The surface that the binder covered ran across two helices and along the edge of a β-strand on its target, a RelE/ParE family toxin from a type II toxin-antitoxin system of Pseudanabaena.

Target sequence: MHSIIIALPARADITHNYEYLSEFNSEVALKFFDSTRYSFAEIARNPQIGRNYPTNNPRLNGLRKWYVKGFRKHLIFYRIQELSIEIVRVLQGVQDIESILNNES

Starting design, a 68-residue minibinder: QEEDDFDDEEAAALRAAAVRLLERFGLLGPDSPFVQRFRESRSARYYALVARRLLILYREFRFREEQQ

Predicted starting complex, target first:
């Protein structure tokens, strides 16, 4: 079973998504944390559950896409590594995902 | 946690731990909209619910740390 490692940009993404949702509905924002945890656990149990997501950024070879359960517009981008799964970003689908990922270090 | 209430000492300890986690996630900044709503809410219960979720995330997963 792979451990989940959350990259710094993904931690910031989780925080920003929570803050944005909380402006409109505090209960939905709390649920976002629960659903994020659930989906990370799904990935840990089944690393191939997300679809391959080809990018133009060679630093992101092997990137996969999954979603936050119950939040279909929030996407989890992750990579499978030897002993771990790196959560690279957690982005909302209306964001300019391609531009964001192409600029990822 | 059958009543969601804590005695005064337990509440203070949970709140202190929650503050540290909120700071680590960047939710306790002077410009954070969360801080403003939190202050206006005055709800210890909502504060505890948020902190509990962050604690679970922090304990269950590993967060990459900044380089020195």

Every structure and binding outcome here was predicted by computer, and none was measured.

At the start, the binder's first two helices and the loop between them met the target helix bearing Arg11, Thr15, Tyr18 and Glu19. Its third helix lay against target Leu30, Phe33, Asp34 and Arg37, and a short strand near its end paired with the target backbone at Ile4 and Ile6. Each variant was built on, and compared with, the best design so far, called the baseline.

After L57F, the binder was predicted to bind more loosely. Leu57, in its third helix, had rested against target Phe33 and Arg37. Phenylalanine kept the position hydrophobic while adding bulk, but the complex could not be modelled with confidence, leaving no new contacts to explain the loss.

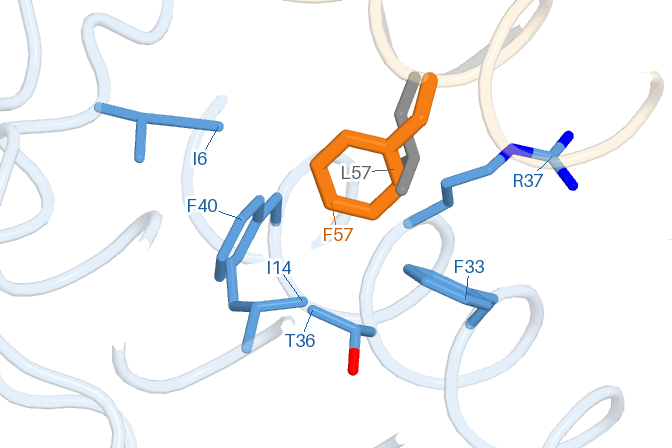
L57F among target Ile6, Ile14, Phe33, Thr36, Arg37 and Phe40, with the old side chain gray, the new one orange and the target's residues blue. In every panel, a dashed line is a polar contact in that particular model; the text goes by what most predictions agree on, which may be fewer bonds.

The R37F variant's predicted grip on the target was looser than before. Binder Arg37, in the second helix, had hydrogen-bonded to target Ser22 and leaned on Glu23. The variant had no reliable placement, but a nonpolar ring was plausibly a poor match for this polar, acidic patch.

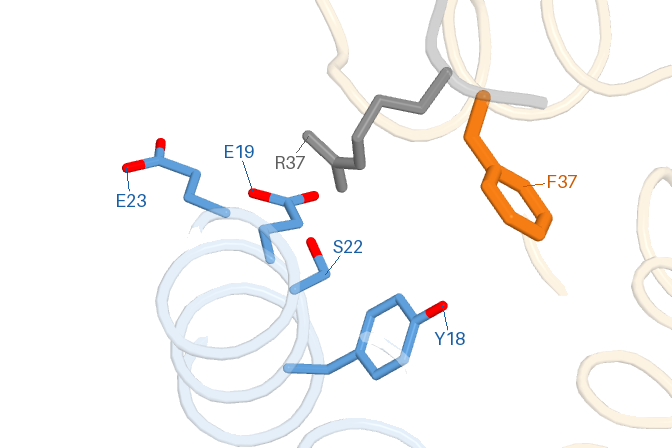
R37F beside target Tyr18, Glu19, Ser22 and Glu23.

Following L57P, the binder was expected to bind far less tightly. Leucine's packing against target Phe33 and Arg37 gave way to an uncertain pose. Proline lacks the amide hydrogen needed for helical hydrogen bonding, so it may have distorted the third helix.

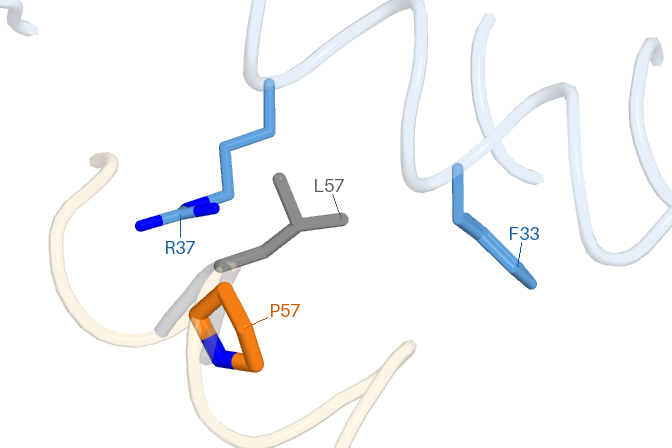
L57P laid onto the baseline's pose, near target Phe33 and Arg37.

With F34Y and R64E, the binder's computed affinity held about steady, and neither mutation was kept. In the second helix, Tyr34 retained phenylalanine's contact with target Glu19 but not with Tyr18, and binder Arg37 lost its bond to target Ser22. In the strand, Glu64 replaced a salt bridge to target Glu86 with a pairing of like charges. However, it preserved the backbone bond to target Ile6, packed against Ala7 and Leu8, and hydrogen-bonded to the Leu8 backbone, so gains may have offset losses.

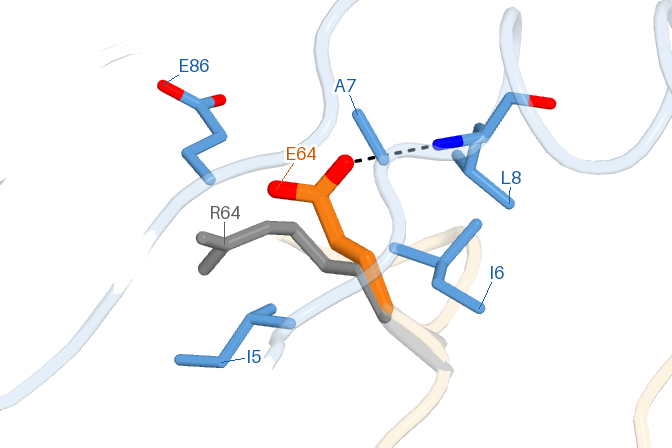
R64E beside target Ile5, Ile6, Ala7, Leu8 and Glu86.

After L57V and E65W, predicted binding was far looser. Binder Leu57 had lain against target Phe33 and Arg37, whereas Glu65, just past the strand, had only grazed target Leu8. No dependable complex emerged. Valine is shorter than leucine and less suited to helices, but its effect could not be separated from that of the bulky tryptophan.

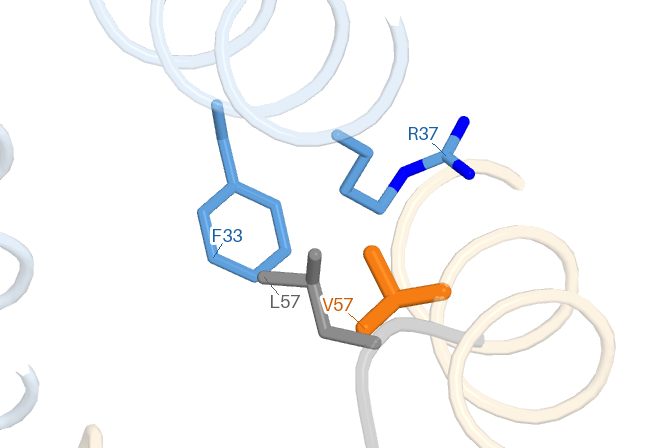
L57V next to target Phe33 and Arg37.

The L27G variant's modelled grip was tighter, and it became the baseline. Leu27, in the loop after the first helix, had touched target Thr15 and Glu19, while glycine made no lasting contact. Elsewhere, binder Leu22 reached target Thr15, binder Phe25 reached target Ile14, and binder Arg37 formed a salt bridge with target Glu19, although hydrogen bonds to target Glu19, Ser22 and Ser26 were lost. A more flexible loop may have let the first helix settle closer.

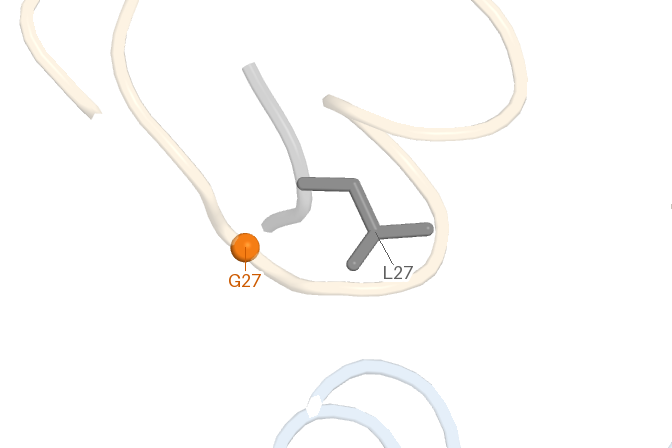
L27G, with the old binder laid onto the new pose and no target residue near enough to draw.

Following L49P and R64F, the binder was predicted to bind less tightly. Pro49 still touched target Leu30, and Phe64 kept the backbone bond to target Ile6 while packing against Ile5 and Ala7. Binder Val50 gained contact with target Tyr18, but the losses included the hydrogen bond from binder Tyr46 to that residue. Proline within the third helix was a plausible cause, though it was not tested alone.

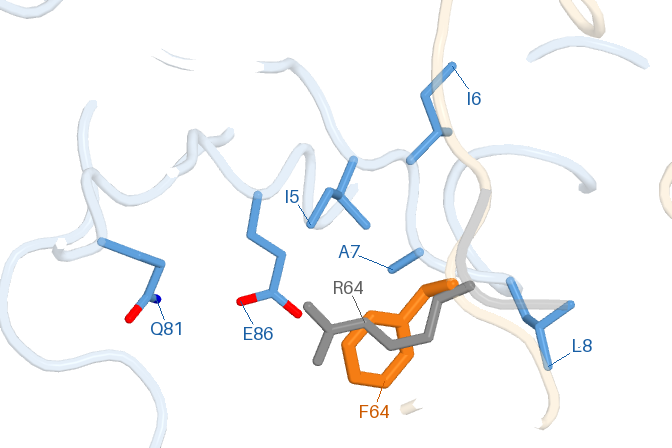
R64F near target Ile5, Ile6, Ala7, Leu8 and Glu86.

When the binder carried Y46A, its predicted affinity fell. Tyr46, in the third helix, had hydrogen-bonded to target Tyr18 and covered Ser26 and Leu30. Alanine held none of these contacts, and binder Arg53 also let go of target Leu30. This single mutation suggested that tyrosine's large ring, its hydroxyl or both helped seat the helix.

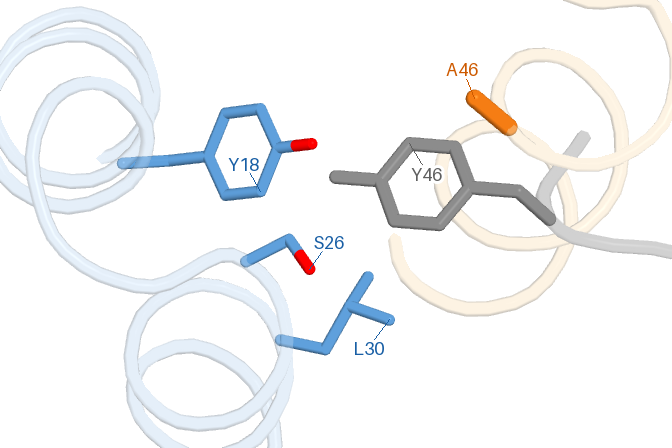
Y46A facing target Tyr18, Ser26 and Leu30.

After L22D and F61L, the binder was expected to bind far more loosely. Its Leu22 had touched target Thr15, and Phe61, just before the strand, had nestled among target Ile4, Ile6, Arg37 and Phe40. The variant could not be placed reliably. Either a charge at a packing position or a smaller side chain in that largely hydrophobic pocket could have been responsible.

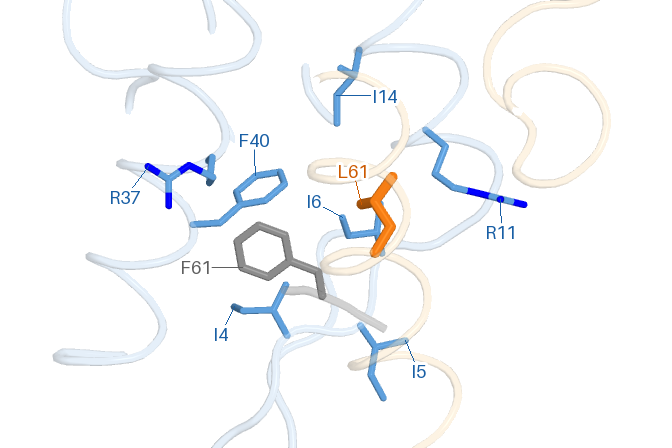
F61L laid onto the baseline's pose, among target residues including Ile4, Ile6, Arg37 and Phe40.

The R53M variant's computed grip was far looser. From the third helix, Arg53 had lain along target Leu30, Phe33 and Asp34, forming a salt bridge with Asp34 and a hydrogen bond to the Leu30 backbone. With methionine, the binder's position became uncertain. Methionine offers a long chain without the charged tip, which suggested that those polar interactions mattered.

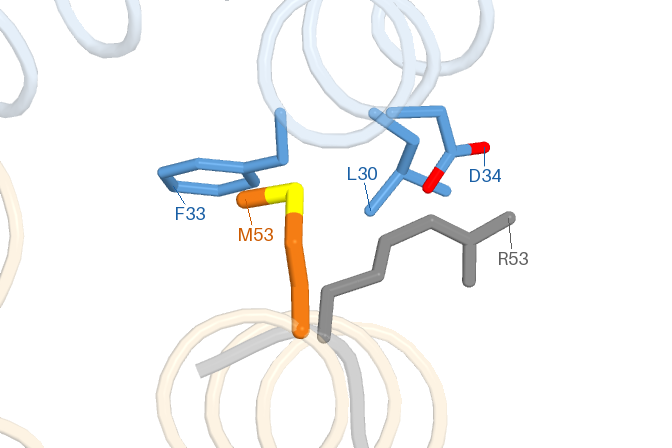
R53M laid onto the baseline's pose, beside target Leu30, Phe33 and Asp34.

Following L22F and S41R, the binder was predicted to bind more tightly, and both mutations were carried forward. Phe22, in the first helix, kept leucine's contact with target Thr15 and extended to Tyr18. Binder Val50 also met target Tyr18, while binder Phe34 left it for target His16 and Tyr20. Loop position 41 had no persistent target contact as serine or arginine. The added aromatic packing was the more visible explanation, but neither mutation was isolated.

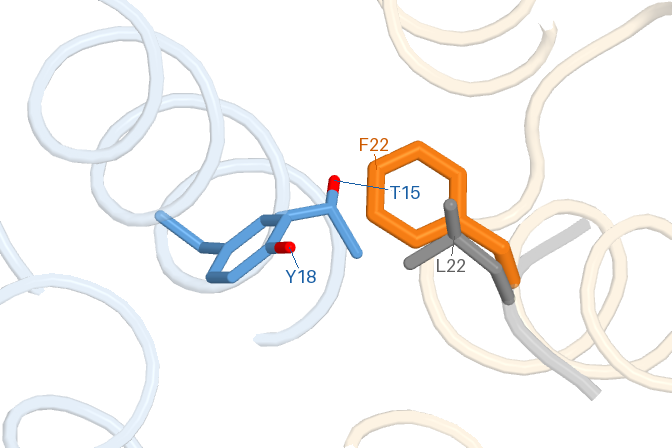
L22F beside target Thr15 and Tyr18.

With F34E and L57F, predicted affinity rose, and the pair joined the baseline. Binder Glu34 stayed against target His16 and Glu19, gave up Tyr20 and gained a hydrogen bond to His16. Binder Phe57 kept target Phe33 and Arg37 and also reached Ile6, Thr36 and Phe40, spanning the largely hydrophobic surface between helix and strand. L57F alone had fared worse in the starting design, so its effect may have depended on Glu34 or on the mutations adopted in between.

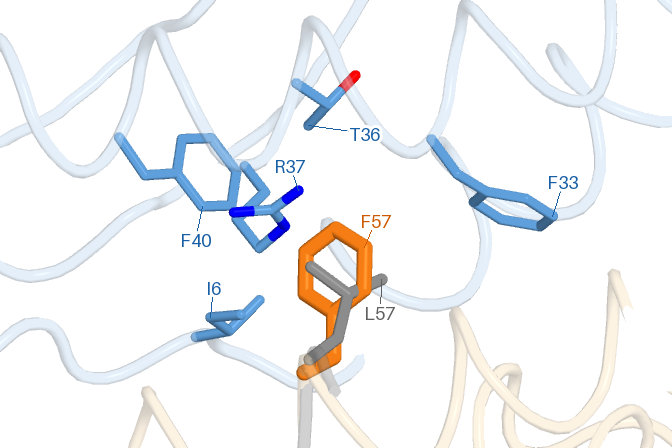
L57F among target Ile6, Phe33, Thr36, Arg37 and Phe40.

After L28P and E34F, modelled binding was far looser. The binder's loop residue Leu28 had only brushed target Thr15, and proline made no stable contact. The restored Phe34 lay against target Tyr18 and Glu19 without the His16 hydrogen bond, and binder Phe38 lost its hold on Tyr18. The lost bond, a stiffer loop or both might account for the drop.

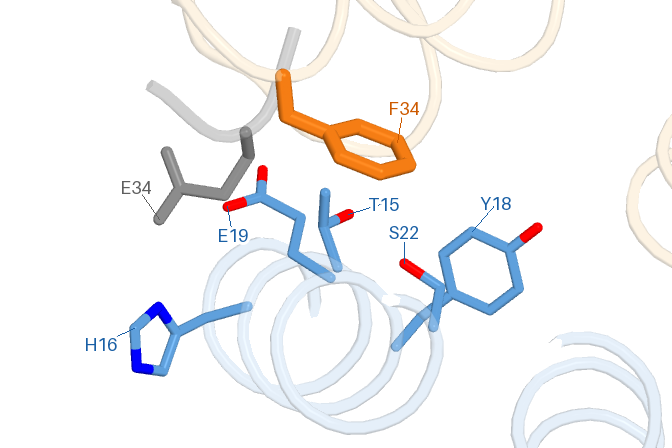
E34F near target Thr15, His16, Tyr18, Glu19 and Ser22.

The R64N variant's predicted grip was about the same as before, and the baseline stood. Asn64 gave up the salt bridge to target Glu86, touched Ile5 and retained the backbone bond to Ile6. That bond had survived every substitution here, suggesting that strand pairing mattered more than the side chain's charge.

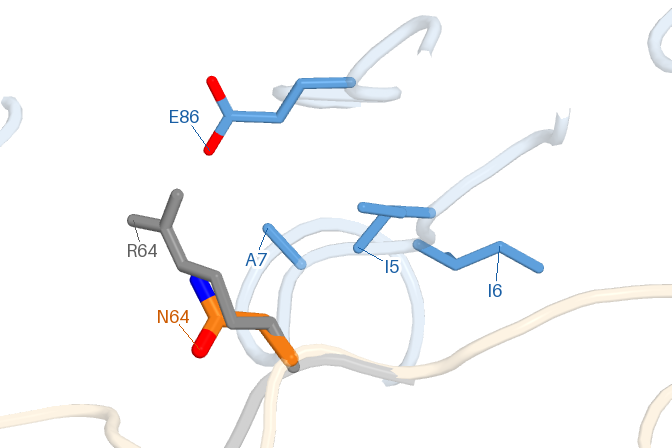
R64N beside target Ile5, Ile6, Ala7 and Glu86.

Following R37K and F61D, the binder was expected to bind less tightly. Its Lys37 touched target Glu19 and Glu23 but lacked arginine's salt bridge to Glu23. Binder Asp61 kept only target Ile6 from the pocket that phenylalanine had filled, and the neighbouring Arg62 and Phe63 lost, respectively, their backbone bond and packing with Ile6. A small charged residue in a hydrophobic site may have loosened the strand, though the lysine could also have contributed.

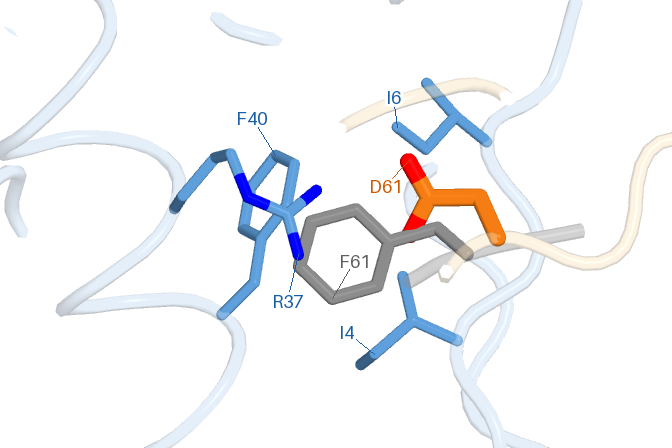
F61D among target Ile4, Ile6, Arg37 and Phe40.

When the binder carried F22Y, its computed affinity held roughly steady, and phenylalanine was retained. Tyr22 still lay against target Thr15 and Tyr18, though no longer Glu19, and binder Glu34 lost its hydrogen bond to target His16. The ring common to both residues seemed sufficient, with no evident benefit from the hydroxyl.

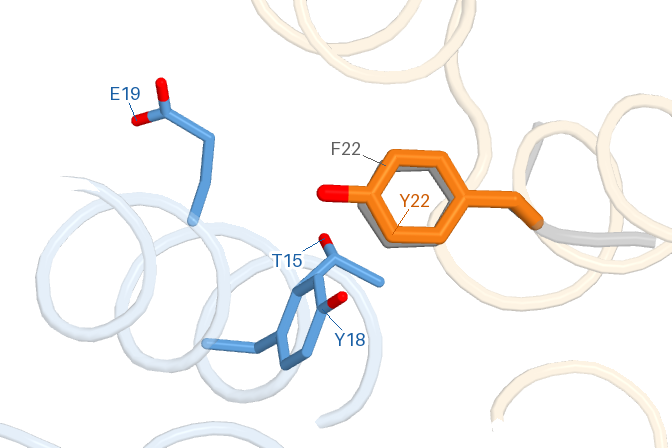
F22Y beside target Thr15, Tyr18 and Glu19.

After F25Y, the binder was predicted to bind more loosely. Phe25, in the first helix, had fitted against target Arg11, Ile14 and Thr15, with its backbone hydrogen-bonded to Arg11. Tyrosine merely skimmed Arg11, and new contacts from the adjoining binder loop to target Ala12 and Thr15 did not make up the difference. This site apparently lacked the room or a polar partner for a hydroxyl.

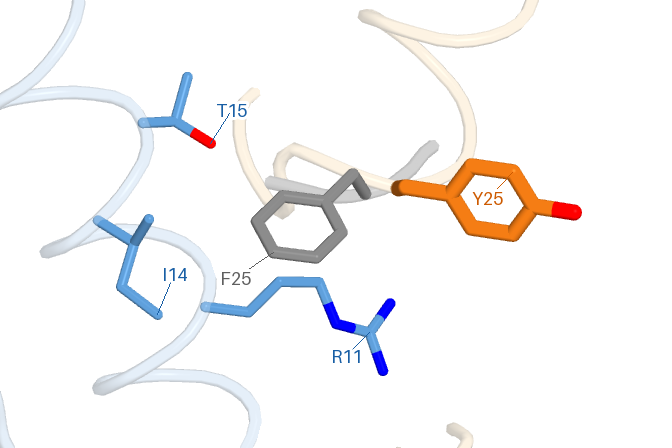
F25Y next to target Arg11, Ile14 and Thr15.

The I56A variant's predicted grip was tighter, and the mutation was kept. Alanine, in the third helix, touched target Arg37 as isoleucine had, while neighbouring binder Phe57 gained contact with target Ile14. Being small and favorable to helices, alanine may have allowed that ring to sit deeper.

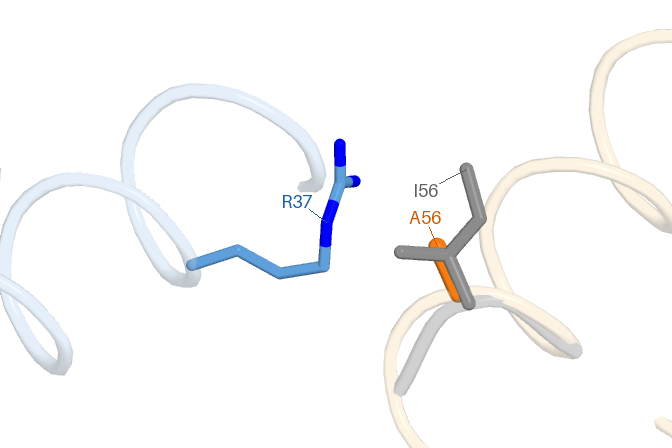
I56A beside target Arg37.

Following F38S and F63E, the binder was expected to bind far less tightly. In the second helix, Ser38 lost phenylalanine's packing against target Tyr18. In the strand, Glu63 still touched target Arg11 but no longer Ile6. Hydrogen bonds from binder Glu34 to target His16 and from the binder's Arg64 backbone to target Arg11 also disappeared. Both mutations replaced a packed ring with a polar group, so their shares of the loss remained unknown.

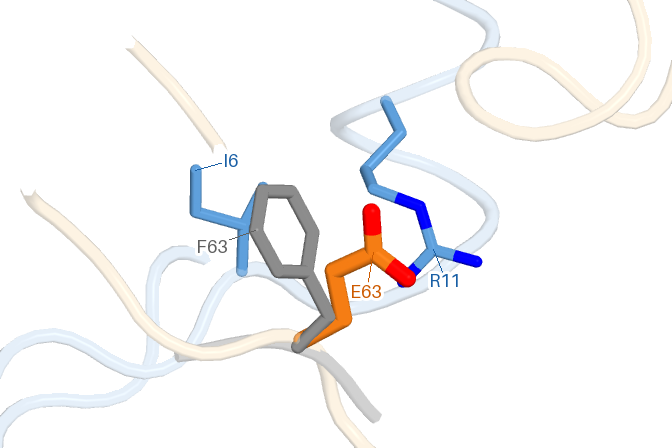
F63E near target Ile6 and Arg11.

The best design overall was the I56A variant, which combined L22F, L27G, F34E, S41R, I56A and L57F. It was predicted to bind far better than the starting design, and its interface was modelled with confidence.

Final sequence: QEEDDFDDEEAAALRAAAVRLFERFGGLGPDSPEVQRFRERRSARYYALVARRLLAFYREFRFREEQQ

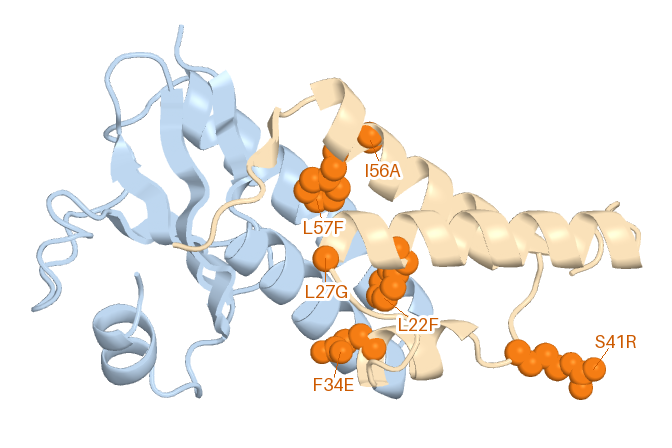
The whole final complex, with the target pale blue, the binder pale orange and the side chains that differ from the start as orange spheres.

Taken together, the predictions favored a binder that covered the target's hydrophobic surface with aromatic side chains. Binder Phe57 and Phe61 occupied the region around target Ile6, Arg37 and Phe40, with binder Phe63 alongside, although Phe57 succeeded only in the company of other mutations. Along the target helix from Arg11 to Tyr18, the favored binder residues were phenylalanine or tyrosine at 22 and phenylalanine at 25 and probably 38. Small residues, glycine at 27 and alanine at 56, appeared to help nearby side chains pack.

Around this core, the predictions favored specific polar partners: binder Arg53 for target Asp34, binder Tyr46 for target Tyr18, and backbone pairing between the binder's strand and target Ile4 and Ile6. Glutamate at binder position 34 suited target His16, though its contribution was never isolated, and position 64 tolerated different side chains. The changes to avoid, by these predictions, were proline in the third helix, removal of the Arg53 charge or the Tyr46 ring, a hydroxyl on Phe25 and phenylalanine at binder position 37. On the weaker evidence of paired mutations, they also disfavored smaller or charged replacements for the binder's rings at 38, 61 and 63.